# Reading a minibinder's interface with transcription factor E

The binder covered a mixed surface on transcription factor E from a Nanoarchaeota archaeon: a helix bearing polar and positively charged side chains, and an aromatic patch beside a lysine-rich loop. All structures and binding effects here were model predictions, and experiments might show something different.

Target sequence: MLNDFLKEVVIIIVGKQAEDIADLLHSPKYVNEFIIAKKLGITINQTRNILYKISNYGLVSFIRKKDKKKGWYTYFWKIDVIKSLDFLKNVLLKKIEQINYQIKSRETKQFYICERCNVEFNEENALLKDFTCNECGGIFTMRDNTKLLRELKRNLDKFNKKLELVEEEIKKS

Starting binder, 65 residues: NPSSNMTPEERQLVRPIALQRAEELADMRAYIARQRSSGEEVDEEDIELFRLFYREFRELLRMLA

Computed backbone of the complex, before any changes:
Amino acid sequence: MLNDFLKEVVIIIVGKQAEDIADLLHSPKYVNEFIIAKKLGITINQTRNILYKISNYGLVSFIRKKDKKKGWYTYFWKIDVIKSLDFLKNVLLKKIEQINYQIKSRETKQFYICERCNVEFNEENALLKDFTCNECGGIFTMRDNTKLLRELKRNLDKFNKKLELVEEEIKKS
Amino acid sequence: NPSSNMTPEERQLVRPIALQRAEELADMRAYIARQRSSGEEVDEEDIELFRLFYREFRELLRMLA
């Protein structure tokens, strides 16, 4: 569950190709960047590029360790699990807000459609056009929102359940 | 334009990586010079790491050109 959420965060920011970073950085310890590059099958330059993209969202950090004899630094990286889960929570809250707005609009307003052009109008704009399409001359029909509302409410339930699971993971961290 | 494949956002990320690589190479070069001036050998693993970082630095410069 947690690992799947962290993969989703990486996919949102960087893309599917880097999702396996979540498996390596799930650990409470900082991870050597050579190990990350080897796991992903990419160069050190490419690895740093990906990690800096995630770092721009504040979701990963690095430390460097200096070898006292040799004098150069080695880079180690770690994901911030709590901040990453908060990022996903905010993404879900925005999606939930958008769906709720669409449900309210469809429950309180009537919409009209030109079936030939497949273009939808709100009631005010349909009235201004005398329910007649400028492009094809067709008469608007009333849009039946029953199927759309059912799908929106189904999706809302899915996102609300996912949000609950993310919030539980935040409490465990 | 040879760099037309890189977005401005991508170029912004590559530049600091190139600077970090340059600093790493300078530190490695200083270590290698110290070891050789004192008559000590440098581990082959450290020489191979230097070569790897130098190769990757050259690639970053090509991307920025």
């Amino acid at each position: 569950m947690l690992n799947d959420f962290l993969k989703e965060v990486v996919i949102i920011i960087v893309g599917k190709q880097a999702e396996d970073i979540a498996d390596l950085l799930h650990s409470p310890k900082y991870v050597n960047e050579f190990i990350i590059a080897k796991k992903l099958g990419i160069t050190i330059n490419q690895t740093r590029n990906i990690l800096y993209k995630i770092s721009n969202y504040g979701l990963v950090s690095f430390i460097r360790k200096k070898d006292k004899k040799k004098g150069w630094y080695t880079y180690f990286w770690k994901i911030d699990v709590i901040k990453s889960l908060d990022f996903l929570k905010n993404v879900l809250l925005k999606k939930i807000e958008q769906i709720n707005y669409q449900i309210k609009s469809r429950e309180t307003k009537q919409f009209y459609i030109c079936e030939r052009c497949n273009v939808e109008f709100n009631e005010e704009n349909a009235l201004l056009k005398d329910f007649t399409c400028n492009e094809c001359g067709g008469i608007f029909t009333m849009r039946d929102n029953t199927k759309l509302l059912r799908e929106l409410k189904r999706n809302l339930d899915k996102f609300n359940k996912k949000l609950e699971l993310v919030e539980e993971e935040i409490k465990k961290s | 334009n040879p760099s037309s494949n890189m977005t401005p956002e991508e170029r912004q990320l590559v530049r600091p990586i190139a600077l970090q690589r340059a600093e790493e190479l300078a530190d490695m070069r200083a270590y290698i010079a110290r070891q050789r001036s004192s008559g000590e050998e440098v581990d082959e693993e450290d020489i191979e790491l230097f070569r790897l970082f130098y190769r990757e630095f050259r690639e970053l410069l090509r991307m920025l050109a």

On the binder's first helix, L13, I17, Q20 and E24 lay along the target helix carrying R48, N49, Y52 and K53, while binder D27, M28 and Y31 gathered around target W72. On the second helix, D46, L49 and F53 covered target K70, W72 and F34, and binder E56 and L60 met target N45. Each variant was made by mutating the best design so far.

## 1. L49V

Predicted affinity after L49V stood below that of the starting design. The leucine had rested against target F34 and W72. Valine is shorter and less suited to a helix, so it may have covered those rings poorly, but the variant could not be placed reliably on the target.

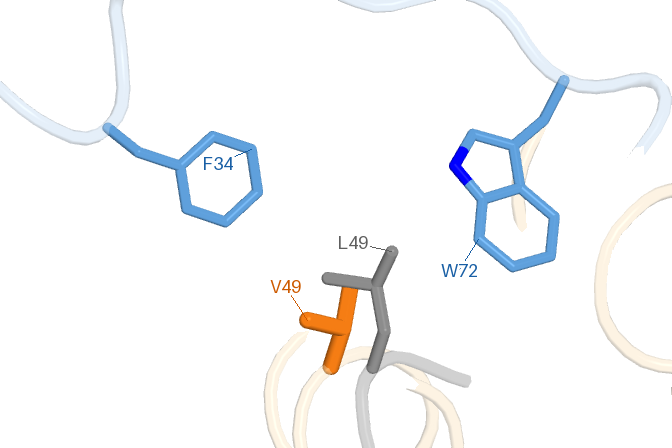
L49V beside target F34 and W72, with the old side chain gray, the new one orange and target residues blue. Dashes in these pictures mark polar contacts in a single prediction; the text goes by what most predictions agree on, which may be fewer bonds.

## 2. L13A and F53N

L13A with F53N was a probable impairment to modelled binding. Binder L13 had leaned on target Y52 and K53, and binder F53 on target F34. Both mutations removed hydrophobic surface, although without a dependable structure or separate variants neither could be singled out.

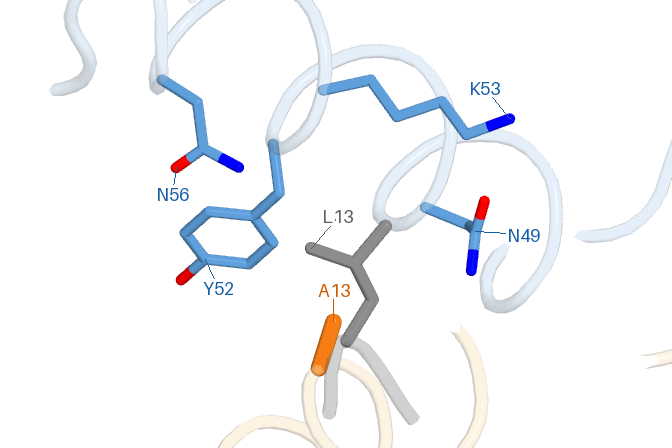
L13A overlaid on the earlier design's pose, near target N49, Y52 and K53.

## 3. R21W and Y31P

With R21W and Y31P, the binder was predicted to hold the target far more loosely. R21 had sat near the like charge of target R48, and binder Y31 against target K70 and W72. No clear pose emerged. Tryptophan's bulk or proline's disruption of the helix may have outweighed any relief from repulsion.

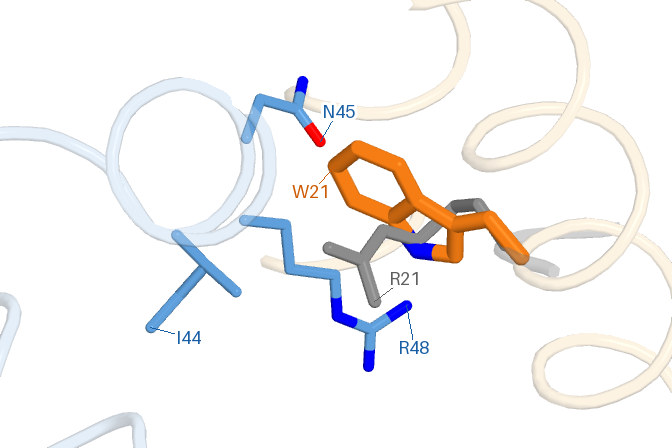
R21W overlaid on the earlier pose, near target I44, N45 and R48.

## 4. E24Q, D43N and L60E

Computed affinity after E24Q, D43N and L60E fell below the starting design's. Glutamine lacks the charge behind E24's salt bridge to target R48, and glutamate put a charge where L60 had met target N45. D43, in the binder's loop, had only grazed target K70. The new contacts were uncertain.

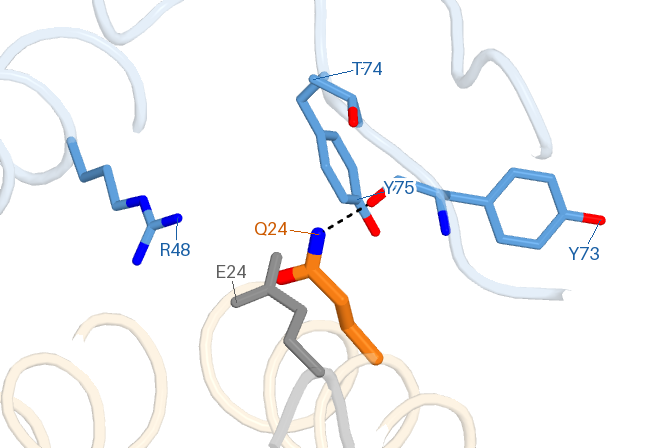
E24Q with target R48, Y73, T74 and Y75.

## 5. R21K, E23M and L60A

For R21K, E23M and L60A, the prediction was a large impairment. Lysine retained the positive charge that had faced target R48, E23 had scarcely reached target R64, and alanine shortened the side chain covering target N45. Lost packing was a plausible cause, though no trustworthy pose confirmed it.

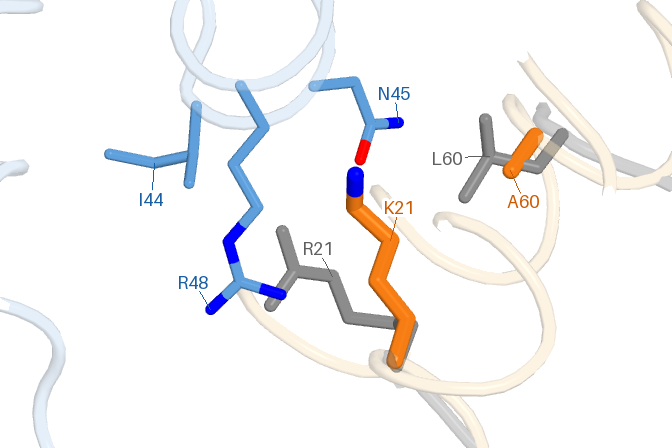
R21K and L60A overlaid on the earlier pose, near target I44, N45 and R48.

## 6. Q20W, D46L and L60E

The variant carrying Q20W, D46L and L60E was expected to bind much more loosely. Q20 had hydrogen-bonded to target R48 and Y52, while binder D46 had touched target W72 and formed a salt bridge with target K70. Their hydrophobic replacements probably sacrificed those polar links, and position 60 again lost its leucine. The binding geometry was unresolved.

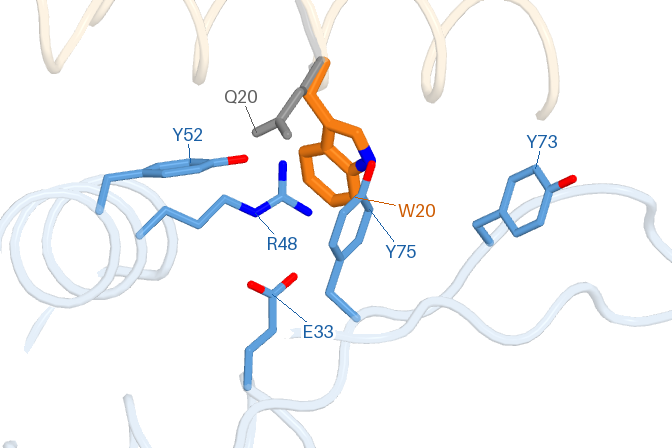
Q20W overlaid on the earlier pose, near target R48, Y52 and Y75.

## 7. D27A and E56Y

Predicted affinity after D27A and E56Y was lower than at the start. D27 had touched target W72. Binder E56 had hydrogen-bonded to the backbone of target I44 and N45, and to the latter's side chain. A carboxylate suits exposed backbone amides near a helix's beginning, so tyrosine was probably a poor substitute, though its placement was uncertain and D27A may have contributed.

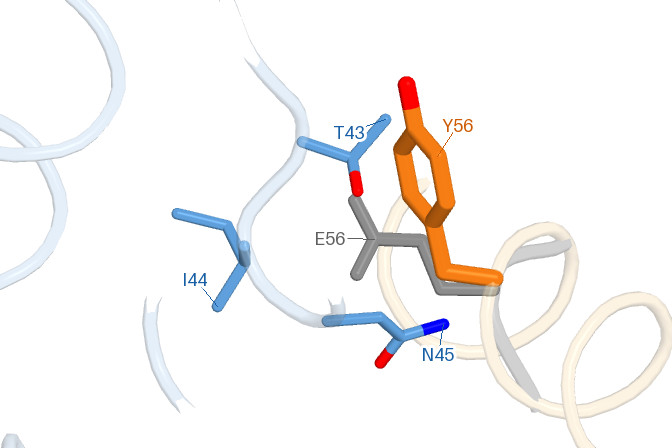
E56Y overlaid on the earlier pose, near target T43, I44 and N45.

## 8. E10D and R58E

E10D with R58E brought a large predicted improvement, and both were carried forward. E10 had lacked a steady partner, whereas the shorter D10 formed a salt bridge with target K53 and, through its backbone, a hydrogen bond to target N49. Binder E9 also gained contact with target K53, and binder L13 with target N49.

This suggested better anchoring of the first helix. Position 58 made no lasting target contact in either form, but an indirect contribution could not be excluded.

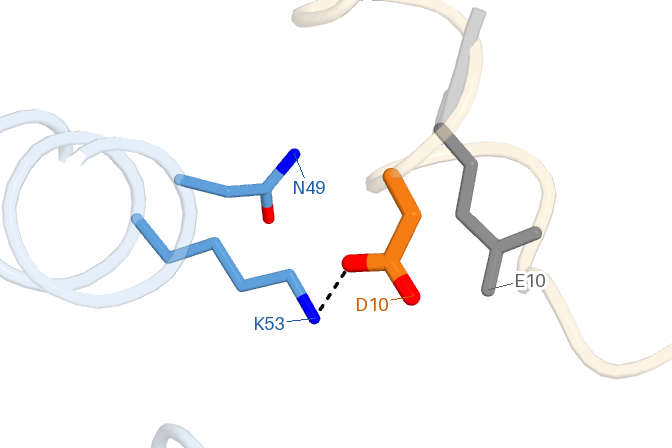
E10D with target N49 and K53.

## 9. L52Q

With L52Q, modelled binding was looser than in the best design so far. The leucine, on the second helix, had no steady target contact, and glutamine only brushed target I44. Binder E24 came near the like charge of target E33, but these small changes did not clearly explain the loss.

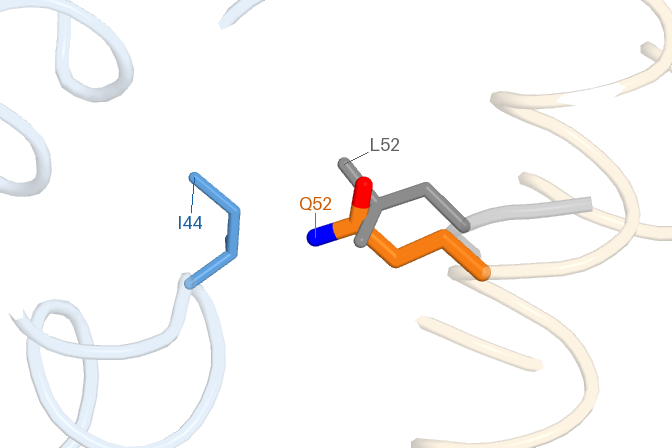
L52Q beside target I44.

## 10. P16H, I17L and R21T

Predicted affinity after P16H, I17L and R21T rose above that of the best design so far, and all three were kept. H16 lay against target Y52, which proline had not steadily reached. L17 preserved the packing on target R48, N49 and Y52. T21 kept arginine's hydrogen bond to target N45 without placing a positive charge beside target R48.

Added packing and reduced repulsion may together have outweighed the losses: binder E9 left target K53, and binder Q20 gave up its hydrogen bond to target R48 and its packing against target Y52.

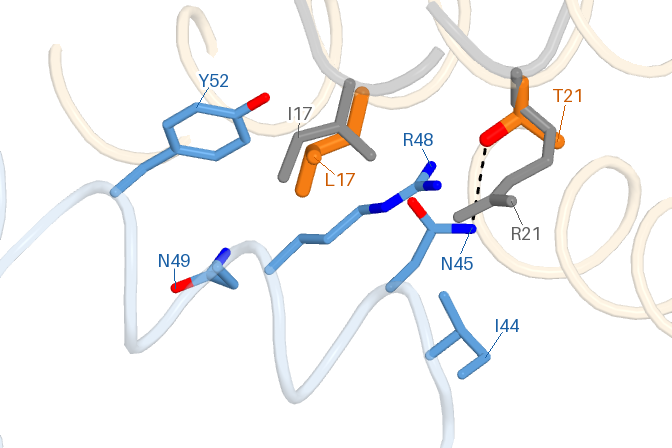
I17L and R21T with target N45, R48, N49 and Y52.

## 11. L17N, E24Y and R34Q

L17N, E24Y and R34Q together amounted to a severe predicted impairment. They replaced the leucine lying on the target helix, the glutamate paired with target R48, and an arginine that hydrogen-bonded to the backbone of target K70. Any of these could have mattered, and no reliable complex emerged.

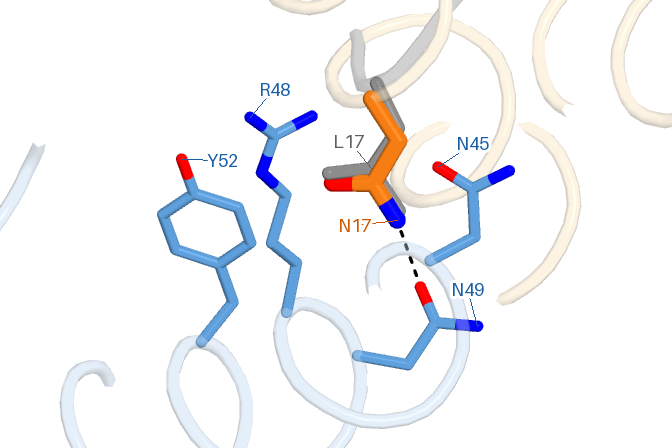
L17N with target N45, R48, N49 and Y52.

## 12. Y31A

With Y31A alone, the binder was predicted to bind far more loosely. Tyrosine had spanned target K70 and W72. Alanine touched only the tryptophan, and binder D27 lost its own contact with that ring. The large aromatic side chain therefore seemed both to cover the target and to support neighbouring packing.

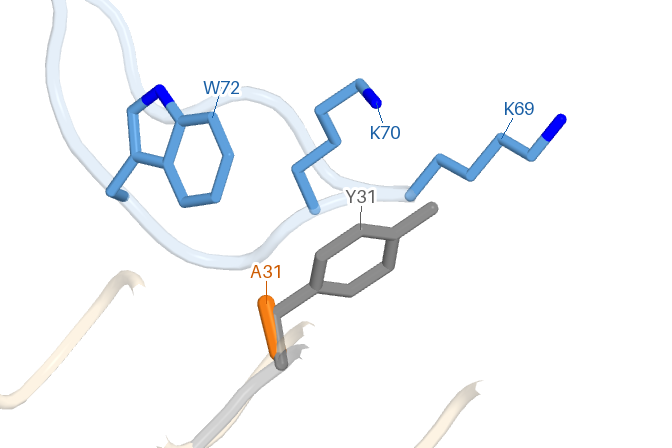
Y31A with target K69, K70 and W72.

## 13. D10P, L17F and E24W

Computed affinity after D10P, L17F and E24W stood far below that of the best design so far. The salt bridges to target K53 and R48 disappeared and the binder shifted, with its L13 and D46 losing some packing. F17 kept leucine's partners, W24 reached target F34 and W72, and binder T21 and E56 gained hydrogen bonds. Those gains apparently could not offset the losses.

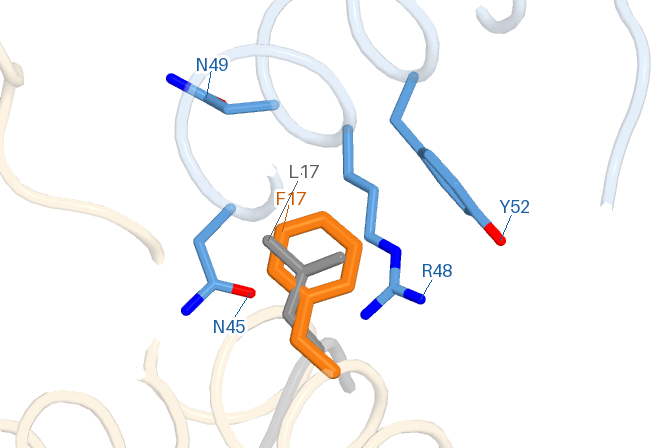
L17F with target N45, R48, N49 and Y52.

## 14. L17R, E24A and R34K

The predicted effect of L17R, E24A and R34K was a large impairment. Arginine introduced positive charge where L17 had touched target R48, just as alanine removed that target residue's acidic partner. Lysine may also have failed to reproduce R34's bond to the backbone of target K70. With the pose unsettled, these explanations remained inferences.

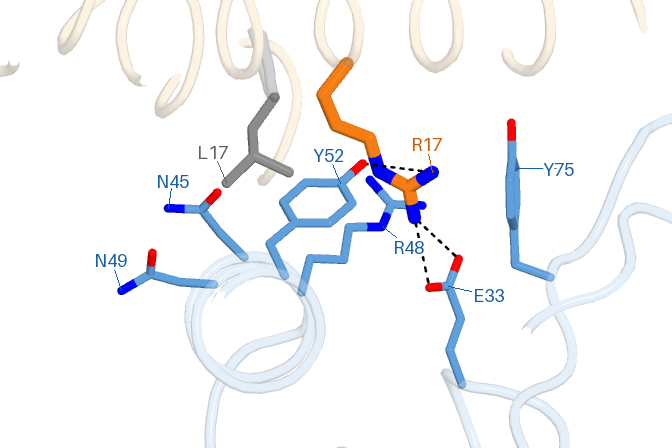
L17R with target E33, R48, N49 and Y52.

## 15. E24M and L52V

The E24M and L52V variant was expected to bind about as well as the best design so far, and was not kept. Methionine traded the salt bridge with target R48 for packing on target W72, while valine lost leucine's faint touch on target F34. Binder Q20 gained packing against target R48 and Y75, and binder R34 lost its bond to target K70. New packing seemingly balanced the lost polar contacts.

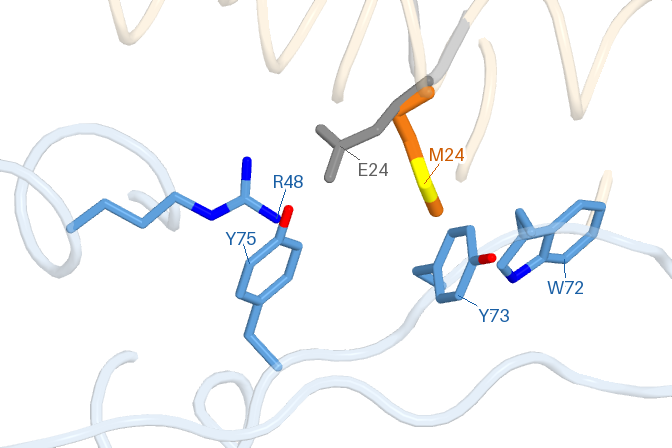
E24M with target R48, W72, Y73 and Y75.

## 16. L52Q

Predicted affinity after L52Q stood above that of the best design so far, and the mutation was carried forward. Leucine had grazed target F34, and glutamine lightly touched both target F34 and I44. Binder R34 moved its hydrogen bond from the backbone of target K70 to that of K69.

These contacts explained little. The same mutation had lowered predicted affinity in variant 9, before P16H, I17L and R21T, so its effect appeared to depend on the surrounding sequence.

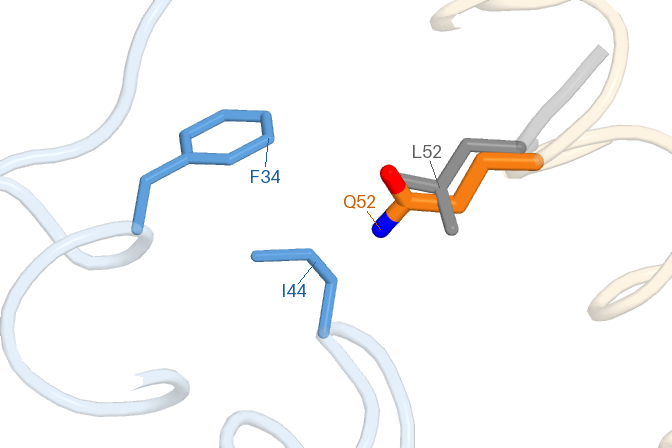
L52Q with target F34 and I44.

## 17. D27P

D27P was a probable wash for modelled binding and was not retained. Proline kept aspartate's contact with target W72 and added target G71, while binder Y31 lost its packing on target K69. Proline often strains a helix, but here the gains and costs may have cancelled.

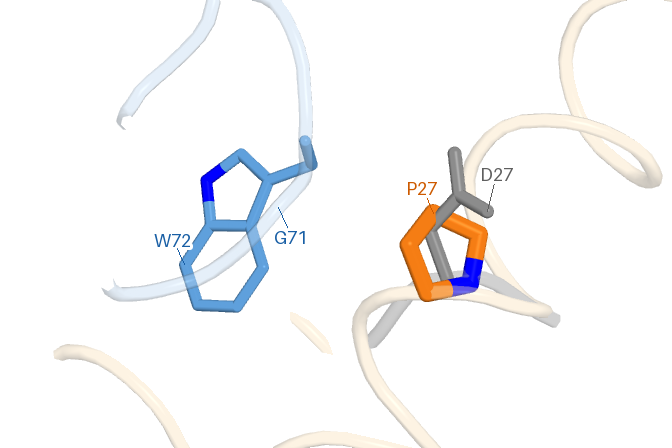
D27P with target G71 and W72.

## 18. D27E, L49R and E56K

With D27E, L49R and E56K, predicted binding became far looser. D27E lengthened an acidic side chain beside target W72, L49R put charge where leucine had covered target F34 and W72, and E56K reversed the charge facing the backbone of target I44 and N45. The latter two mutations seemed the likelier causes, although no dependable structure was obtained.

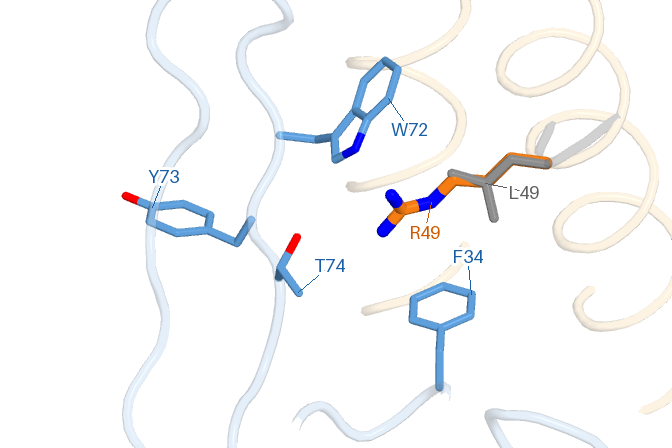
L49R overlaid on the earlier pose, near target F34 and W72.

## 19. V14T, D27P and E41A

Computed affinity after V14T, D27P and E41A was about level with that of the best design so far, which stayed in place. Threonine lost valine's marginal touch on target N49, and binder loop position 41 had no steady partner before or after. P27 again met target G71 and W72 as binder Y31 left target K69, consistent with an even trade.

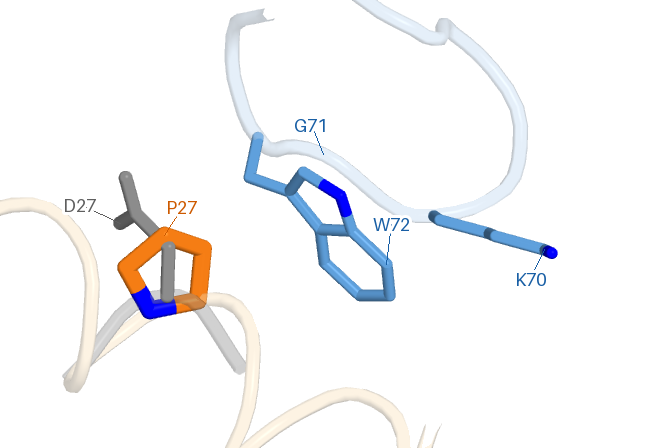
D27P with target K70, G71 and W72.

## What the target wants from a binder

The best design overall was variant 16, with far stronger predicted binding than the start. It carried E10D, P16H, I17L, R21T, L52Q and R58E.

Final binder: NPSSNMTPEDRQLVRHLALQTAEELADMRAYIARQRSSGEEVDEEDIELFRQFYREFEELLRMLA

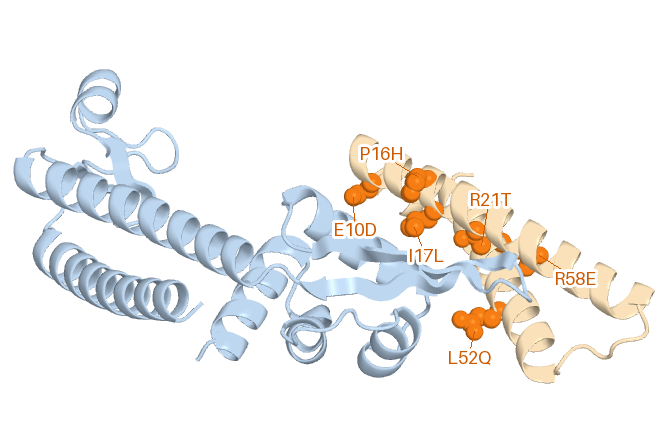
The final complex, with the target pale blue, the binder pale orange and side chains changed from the start as orange spheres.

At the target's F34 and W72 patch, the predictions favored hydrophobic cover from binder M28, Y31, L49 and F53. Single mutations gave the clearest support for a large aromatic at 31 and leucine at 49. Along the target helix, the favored design packed with L13, H16, L17 and L60, and offered neutral hydrogen-bonding groups at Q20 and T21.

Around that packing, the predictions favored well-placed acids: D10 for target K53, D46 for target K70, and E56 for the backbone of target I44 and N45. Binder E24 paired with target R48, although methionine was tolerated there alongside L52V. Binder R34 reached the target loop's backbone, position 27 accepted proline, and glutamine at 52 helped only in the later sequence.

The predictions argued against shrinking the main packing residues, making them polar or charged, placing positive charge near target R48, and giving up the carboxylate at binder position 56. Most of those warnings came from combined mutations, so they were less certain for any one position.